# Fitting a nanobody to the strand surface of ribosomal protein bL25

How does a binder cover a greasy patch when charged groups lie all around it? The site on this target, large ribosomal subunit protein bL25 from Candidatus Kaiserbacteria, consists mostly of β-strands, where leucine, isoleucine, valine and tyrosine sit among histidines, acids and arginines. A nanobody has to shelter the nonpolar side chains from water while leaving the polar ones with partners. Nothing here is measured experimentally: all structures and binding effects are computational predictions.

Target sequence, possibly one domain of the protein: MKSVKNTIYFISVFSMTITLEALPRVVKSNEARRLRRAGRVPAIVYGRTQSPTTISVEGAAFSKVLKEAGESTVVELSVNGTKMPTLVHALAHSALDNSFEHIDFLVVDATQKVQVDVPIIFVGEAPAEKLGVITKVLHEIHVEALPADLPHDITVDLSSLIDLTSNIRVKDLVAPQGVVFLHDPEQVVVAVTAQAEEEETPVAESQPEPELATNKKKETSETPA

Starting nanobody: QVQLQESGGGLVQAGGSLRLSCAASGSFSRVPDMGWYRQAPGKQRELVAAISSRRIIEYANSVKGRFTISRDNAANTVYLQMNSLKPEDTAVYYCNVIVLGYDGDVGEYWGQGTQVTVSS

Computed backbone of the complex, before any changes:
């Protein structure tokens, strides 16, 4: 008898809140290099309720958090047992081996909404590409949400762009749960633009038009100026 | 070294509007985070609004919907548009600028404050 029961399995994998342990540090000459050699990453935690505090985190632990939570989601930072909900505000990499050089953690209030620019990821193929040019008007969308509800990105499927009159507007997007788009609903996200017909420029055939205004040539140059 | 130039405060009647501005000048290694705090007599300084270098924006609950923070990165200037002002908004308003270094250096700068007085 195979006794694999998966009910709890489907219910319990929801939490993306991962606690990352951090140690306060005192900035000293060469300390950052020494920390990195020991596998730790120098960081700063700051925010409206947190005076900027220099800390360090274990690089391997941070890599795991980043892989599971991403940069735009909340990381619960623990500093001497004090837990703070944070966003990874900035992340610097070594140019040599792509290891982490420095992290900025922005403390947020988990109970208050924030406004953030979220990138748009375009997917699929637009049938209208055979007819015209796909013009991506927005590359980010400004949203308001609780920190825990912030998405990594907003996906826009181009497959609905079937002819030269097709477009996708903000109102056509499905907002993730807890997310409000802060755009005019009629704002165009992506549209199909008719490919401009290349005109023959008959410059060689047009009448010579020497009517250059002399005041233009007073460019005495205008050049630099 | 960062210097802050605040402007826009003053006396206004309840229901009126004011626009605060704060220009930060100096050498910046990274785009700063900016914000506004206020302190009423006998009270602690409190956050009004903050805007990060990546335009992450937070408001105090007491001002949400009435105040709008914005920034001009080219001028390193932060603005606070204050609408529907109430006598409870009377306070000294302070510009706050935070500049983070990559090696743990932190520069936190405060304006000298501008008085906002809302009469009933």
């Amino acid at each position: 008898m195979k006794s694999v029961k998966n009910t709890i399995y489907f219910i319990s994998v929801f939490s993306m809140t991962i606690t990352l342990e951090a140690l306060p540090r005192v900035v000293k000459s060469n300390e950052a290099r020494r920390l990195r050699r020991a596998g730790r990453v120098p960081a700063i935690v700051y925010g409206r309720t947190q005076s900027p505090t220099t800390i360090s985190v274990e690089g391997a632990a941070f890599s795991k958090v980043l892989k599971e939570a991403g940069e735009s989601t909340v990381v619960e930072l623990s500093v001497n047992g004090t837990k703070m909900p944070t966003l990874v505000h900035a992340l610097a990499h070594s140019a040599l081996d792509n290891s982490f050089e420095h992290i900025d953690f922005l403390v947020v209030d988990a109970t208050q909404k924030v406004q953030v620019d979220v990138p748009i990821i375009f997917v699929g193929e637009a049938p209208a590409e055979k007819l015209g040019v796909i013009t991506k008007v927005l590359h980010e969308i400004h949203v308001e949400a609780l920190p825990a509800d912030l998405p990594h990105d907003i996906t826009v499927d181009l497959s609905s762009l079937i002819d030269l009159t097709s477009n996708i507007r903000v109102k056509d997007l499905v907002a993730p749960q807890g997310v409000v788009f802060l755009h005019d609903p009629e704002q165009v996200v992506v549209a199909v633009t008719a490919q401009a017909e290349e005109e023959e420029t008959p410059v060689a055939e047009s009448q010579p038009e020497p009517e250059l205004a002399t005041n233009k040539k007073k460019e005495t140059s205008e050049t630099p100026a | 070294q960062v210097q802050l130039q605040e402007s826009g405060g003053g006396l206004v009647q309840a229901g009126g509007s004011l626009r605060l501005s704060c220009a930060a000048s100096g050498s910046f290694s990274r785009v700063p985070d900016m914000g506004w705090y206020r302190q009423a007599p006998g009270k602690q300084r409190e956050l009004v609004a903050a805007i990060s270098s990546r335009r992450i924006i937070e408001y105090a609950n007491s001002v949400k919907g009435r105040f709008t923070i914005s920034r001009d990165n080219a001028a390193n200037t932060v603005y606070l548009q204050m609408n529907s002002l109430k006598p409870e908004d009377t306070a000294v308003y302070y510009c706050n600028v935070i500049v983070l270094g990559y090696d743990g250096d932190v520069g936190e700068y405060w304006g000298q404050g501008t008085q906002v007085t809302v009469s009933s």

Numbering runs sequentially along each chain and follows no antibody scheme. Each candidate is made from the best design so far and compared with it.

## Candidate 1: R54L/Y102P

R54L/Y102P is predicted to impair binding severely. In the starting binder, Arg54 of CDR2 lies against target His89 and hydrogen-bonds to its backbone, while Tyr102 of CDR3 rests on target Ala92. The candidate has no reliable docked structure. Leucine cannot supply that side-chain hydrogen bond, and proline removes an aromatic ring and constrains the loop, so either could be responsible. The starting design stays.

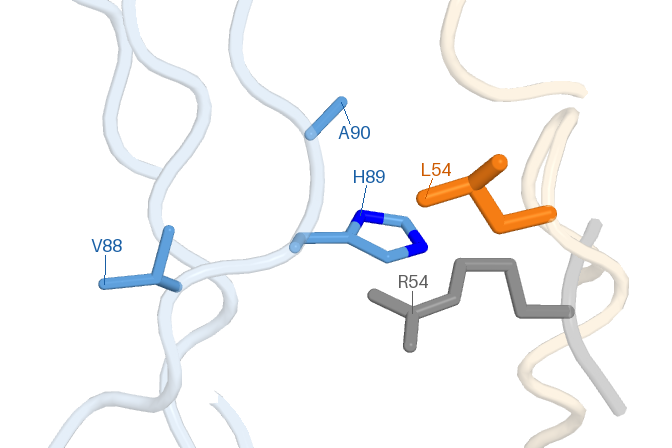
R54L beside target Val88, His89 and Ala90, with the old side chain in gray, the new one in orange and target residues in blue. Only one of the repeated predictions is pictured each time, with dashes for its possible hydrogen bonds; the description keeps to bonds found in a majority of the models.

## Candidate 2: G101T

G101T likely disfavors complex formation. The binder's Gly101, in CDR3, grazes target Ile44 and His102, whereas threonine grazes only His102. The binder shifts and picks up contacts with target Arg25, Val27 and Gln115, so the contacts alone do not explain the decline. A β-branched residue may suit this loop's shape poorly. The mutation is dropped.

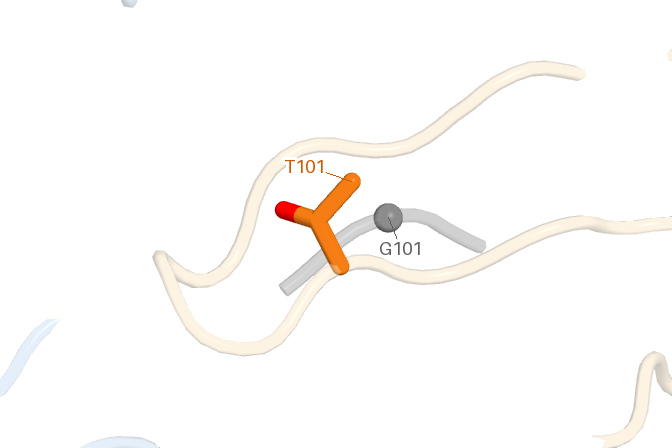
G101T, with no target residue close enough to be drawn.

## Candidate 3: R30Y

According to the prediction, R30Y makes the binder much worse at holding the target. Arg30 in the binder's CDR1 forms a salt bridge with target Asp104, and with tyrosine there the complex has no dependable model. Tyrosine offers a hydroxyl but no positive charge, which suggests that the ion pair helps anchor this loop. Arg30 stays.

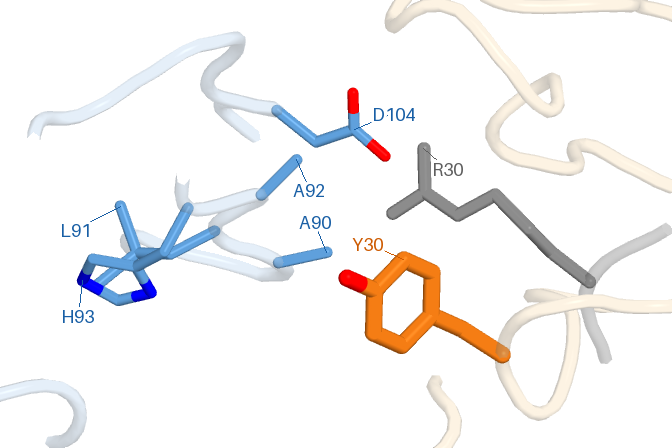
R30Y near target Ala90, Leu91, Ala92, His93 and Asp104.

## Candidate 4: Y59L/D105G

Y59L/D105G leaves predicted binding about where it was. The binder's Tyr59, in CDR2, brushes target Gln112 and Gln115, and leucine keeps only the light touch on Gln115. In CDR3, Asp105 just reaches target Ile44, while glycine makes no lasting contact. The pose moves, and binder Ile57 settles against target Gln115. Both original side chains appear peripheral, and neither mutation is kept.

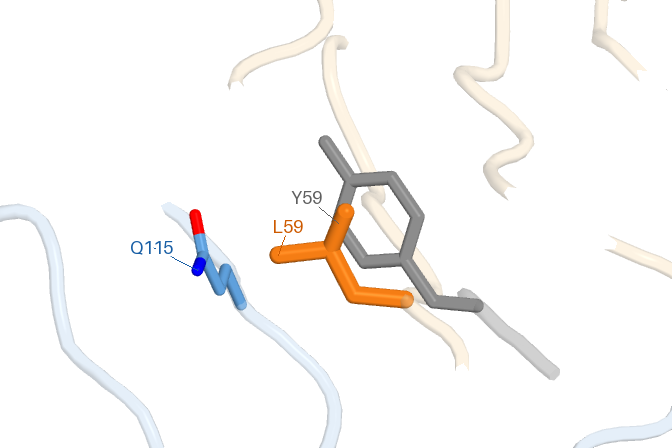
Y59L next to target Gln115.

## Candidate 5: D103E/G104F

D103E/G104F likely leaves complex formation essentially unaffected. The binder's Asp103 and Gly104, both in CDR3, only skim the target around Arg25 and Val27. In a shifted pose, the longer Glu103 lies on target Ala32 and forms a salt bridge with Arg36, while Phe104 covers target Val27 and Lys28. These pairings look chemically sensible, but their gains may be offset by the cost of ordering the loop and displacing water. The starting design remains the best design so far.

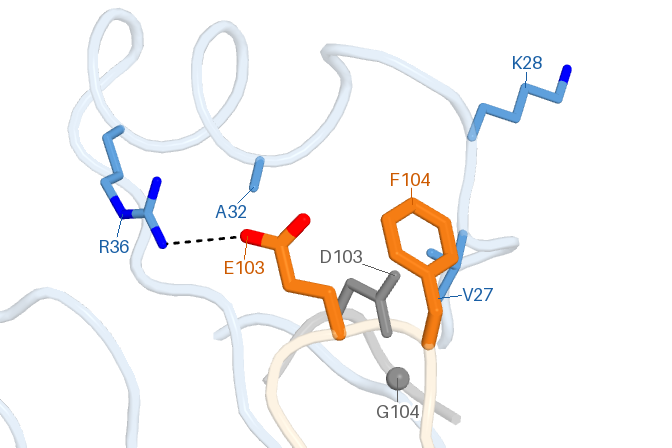
D103E/G104F near target Val27, Lys28, Ala32 and Arg36, with the old binder laid onto the new pose.

## Candidate 6: L100E

The prediction is that L100E leaves the binder far less able to hold the target. Leu100 in the binder's CDR3 nestles against target Ile44, Tyr46 and Asp104; the glutamate version finds no convincing placement. A carboxylate here would face nonpolar surface and another acid, so poor solvation and charge repulsion are both plausible causes. Leu100 stays.

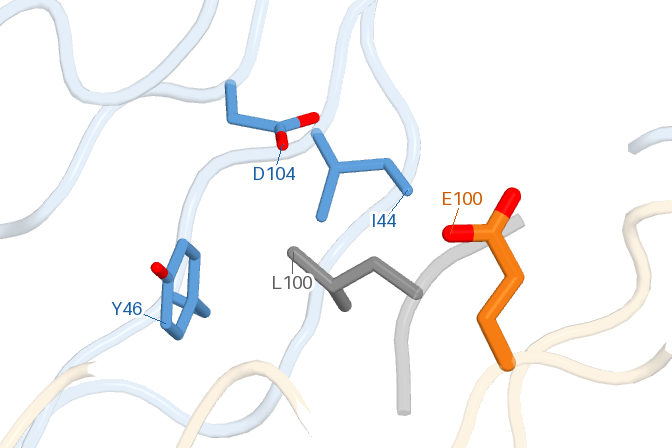
L100E by target Ile44, Tyr46 and Asp104, with the variant laid onto the earlier design's pose.

## Candidate 7: R54N/Y102D

R54N/Y102D impairs modelled binding. The binder's Asn54 still hydrogen-bonds to target His89 but lacks arginine's packing against it. Asp102 gives up tyrosine's contact with target Ala92 and only grazes target His102. The binder repositions, adding contacts with target Arg25, Pro52 and Gln115 that do not make up the difference. Both candidates altering positions 54 and 102 lose ground, but neither separates their roles. The original pair stays.

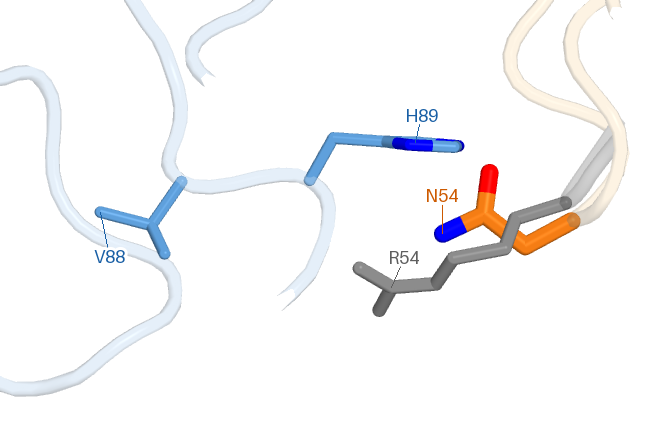
R54N beside target Val88 and His89.

## Candidate 8: D105E

D105E is expected to have little effect on complex formation. The extra methylene lets this binder CDR3 residue brush target Val27 as well as Ile44, neither of which offers a partner for its charge. Elsewhere, binder Ile57 and Tyr59 lean on target Gln115, and binder Glu108 meets target Pro52. Together with the earlier glycine variant, this suggests a tolerant position. Asp105 is retained.

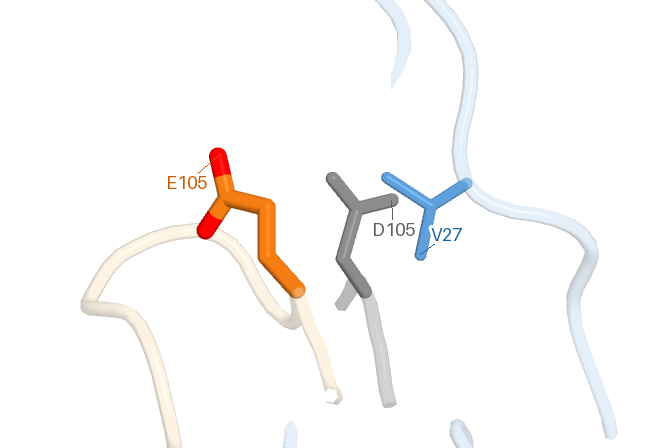
D105E near target Val27.

## Candidate 9: I57G

In the model, I57G makes the binder much worse at holding the target. Ile57 in the binder's CDR2 forms a backbone-to-backbone hydrogen bond with Gln115, on a target strand, and the glycine candidate yields no trustworthy complex. Glycine has the atoms for that bond, but its flexibility may undermine the extended shape that presents them. The mutation is discarded.

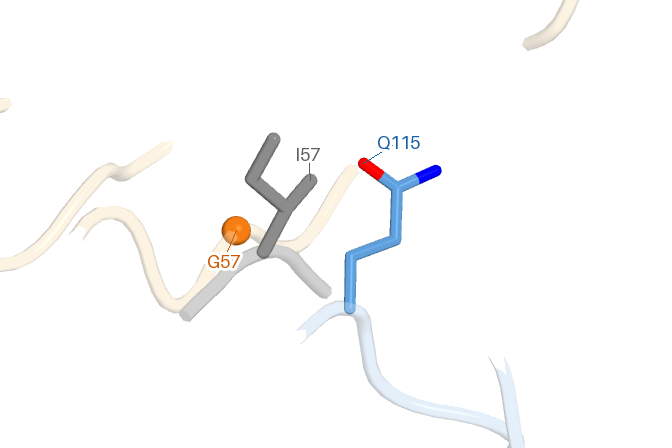
I57G opposite target Gln115.

## Candidate 10: E58R/Y59S

E58R/Y59S is predicted to improve binding greatly. The binder's Glu58, in CDR2, forms a salt bridge with target Arg48 and rests on Val114. Arginine gives up the bridge and, in a shifted pose, lies across both target Leu106 and Val114. Binder Ser59 loses tyrosine's faint contacts, and binder Glu108 comes onto target Pro52.

Arginine's long aliphatic stem may cover the nonpolar patch well enough to outweigh the lost ion pair. The smaller serine may also help the loop settle, and the two effects cannot be separated. Both mutations are carried forward in the new best design so far.

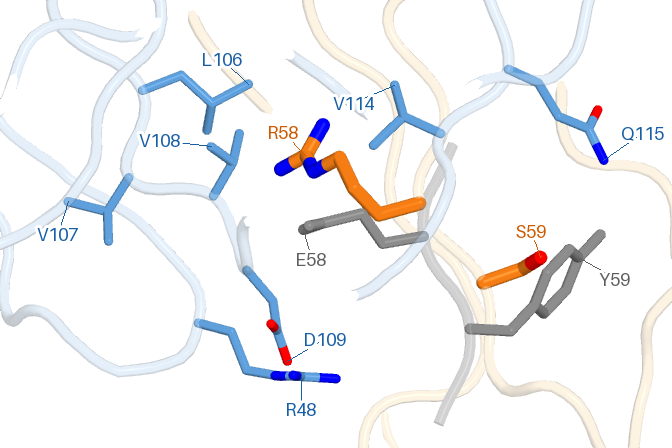
E58R/Y59S near target Arg48, Leu106, Val108, Asp109, Val114 and Gln115.

## Candidate 11: D33E/I57Q

D33E/I57Q likely disfavors complex formation. Locally, little changes: Glu33 in the binder's CDR1 rests on target Tyr46 as aspartate does, and Gln57 keeps isoleucine's backbone bond and packing with target Gln115.

The differences lie further away. Binder Arg54 gains contact with target Ala90, but binder Leu47 leaves target Arg48, binder Ile98 leaves target Pro52, and binder Arg55 loses the salt bridge it makes with target Asp117 in the best design so far. These losses may explain the result, though either mutation could trigger them. Neither is kept.

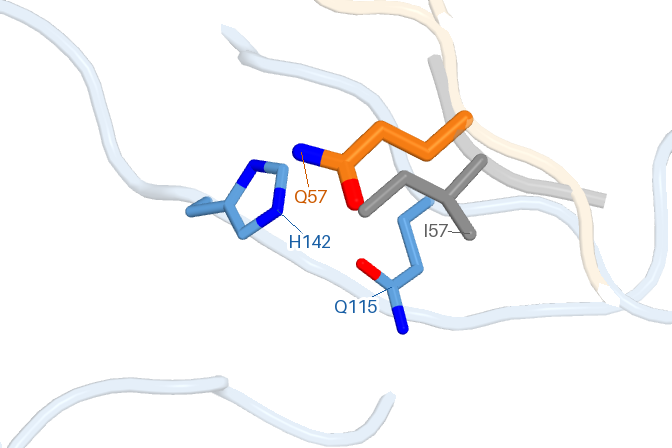
I57Q beside target Gln115 and His142.

## Candidate 12: G101Y

According to the prediction, G101Y makes the binder better at holding the target. Neither glycine nor tyrosine at this CDR3 position touches the target steadily in the current design. Binder Pro32 gains packing on target Ile44, while binder Ser52 loses a hydrogen bond to target His89.

The benefit seems indirect, perhaps through the ring supporting the binder's own loops. Threonine fares worse here in the starting design, so simply replacing glycine may not be enough. Tyr101 joins Arg58 and Ser59 in the best design so far.

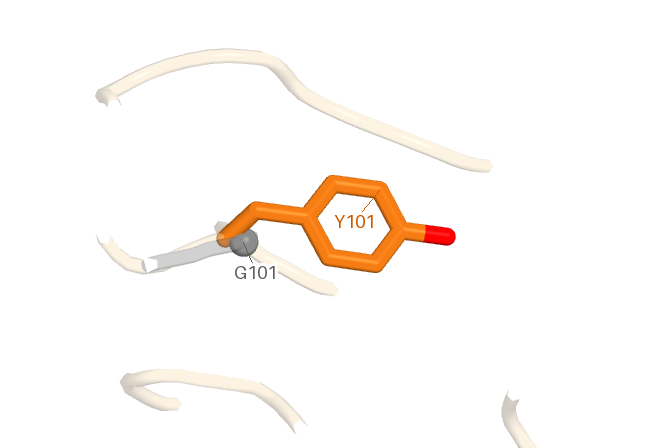
G101Y with the old binder laid onto the new pose, and no target residue close enough to be drawn.

## Candidate 13: R55S

R55S sharply impairs predicted binding. The binder's Arg55, in CDR2, forms a salt bridge with target Asp117, and with serine no credible pose emerges. Serine is short and neutral, so it probably cannot stand in as a partner for this carboxylate. Arg55 stays.

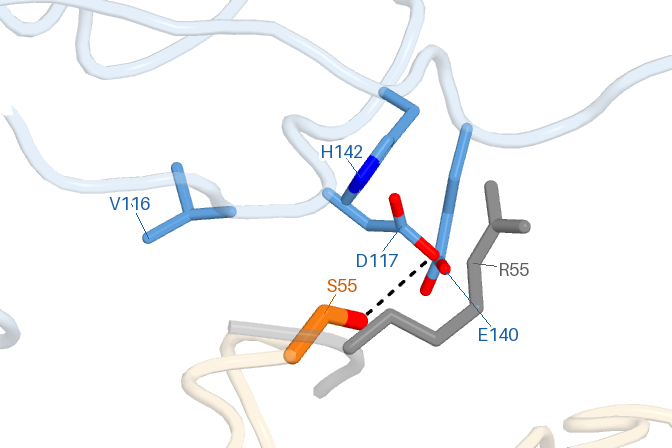
R55S near target Val116, Asp117, Glu140 and His142.

## Candidate 14: R55A/D103N

R55A/D103N is expected to disfavor complex formation strongly. Alanine removes the binder's salt bridge to target Asp117, and asparagine neutralizes binder Asp103, which rests on target Val27. The complex again lacks a reliable structure. Since R55S alone produces a similar loss, the missing arginine could account for this one, leaving the effect of D103N unknown. Neither mutation is kept.

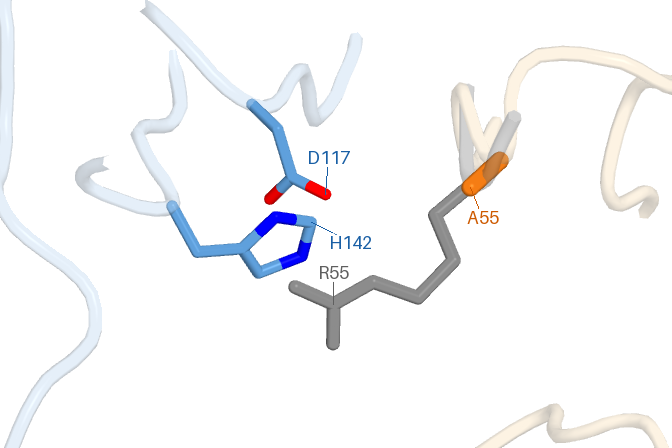
R55A by target Asp117 and His142, with the variant laid onto the earlier design's pose.

## The resulting design and what the site favors

The overall best is candidate 12, carrying E58R/Y59S/G101Y. It is predicted to bind far better than the starting nanobody, and its interface is modelled with confidence.

Final nanobody: QVQLQESGGGLVQAGGSLRLSCAASGSFSRVPDMGWYRQAPGKQRELVAAISSRRIIRSANSVKGRFTISRDNAANTVYLQMNSLKPEDTAVYYCNVIVLYYDGDVGEYWGQGTQVTVSS

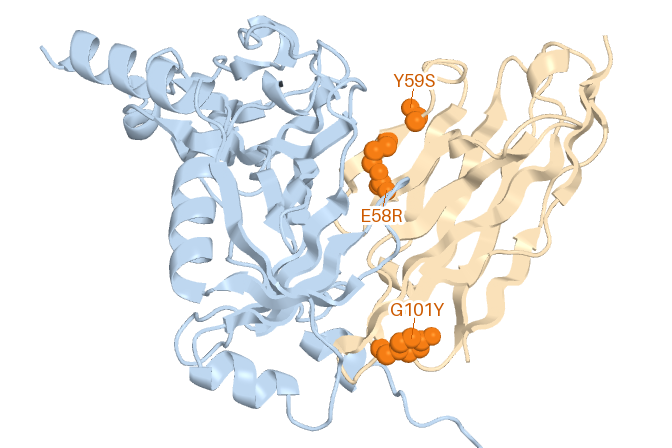
The final complex, with the target in pale blue, the binder in pale orange and the side chains that differ from the start as orange spheres.

The predictions favor long, positive binder side chains opposite the target's acids, above all Arg30 at Asp104 and Arg55 at Asp117. In the final model, binder Arg54 also pairs with target Glu71, and framework Lys64 with target Glu144.

They also favor covering the target's nonpolar strand surface. Binder Ile56 lies on target Leu87, His89, Leu106 and Val116, and binder Arg58, accompanied by a small Ser59, adds cover on Leu106. Binder Ile57 holds the backbone bond to target Gln115. Binder Pro32, Ile98 and Val106 gather around target Ile44 and Tyr46. Position 100 of the binder suits a hydrophobic residue, its leucine now resting on target His102, and position 101 benefits from tyrosine without direct contact.

The changes to avoid, by these predictions, are removing the binder's arginine at 30 or 55, placing an acid at 100 or glycine at 57, and replacing Arg54 and Tyr102 together. Extra contacts from binder positions 103 to 105 bring no evident predicted gain.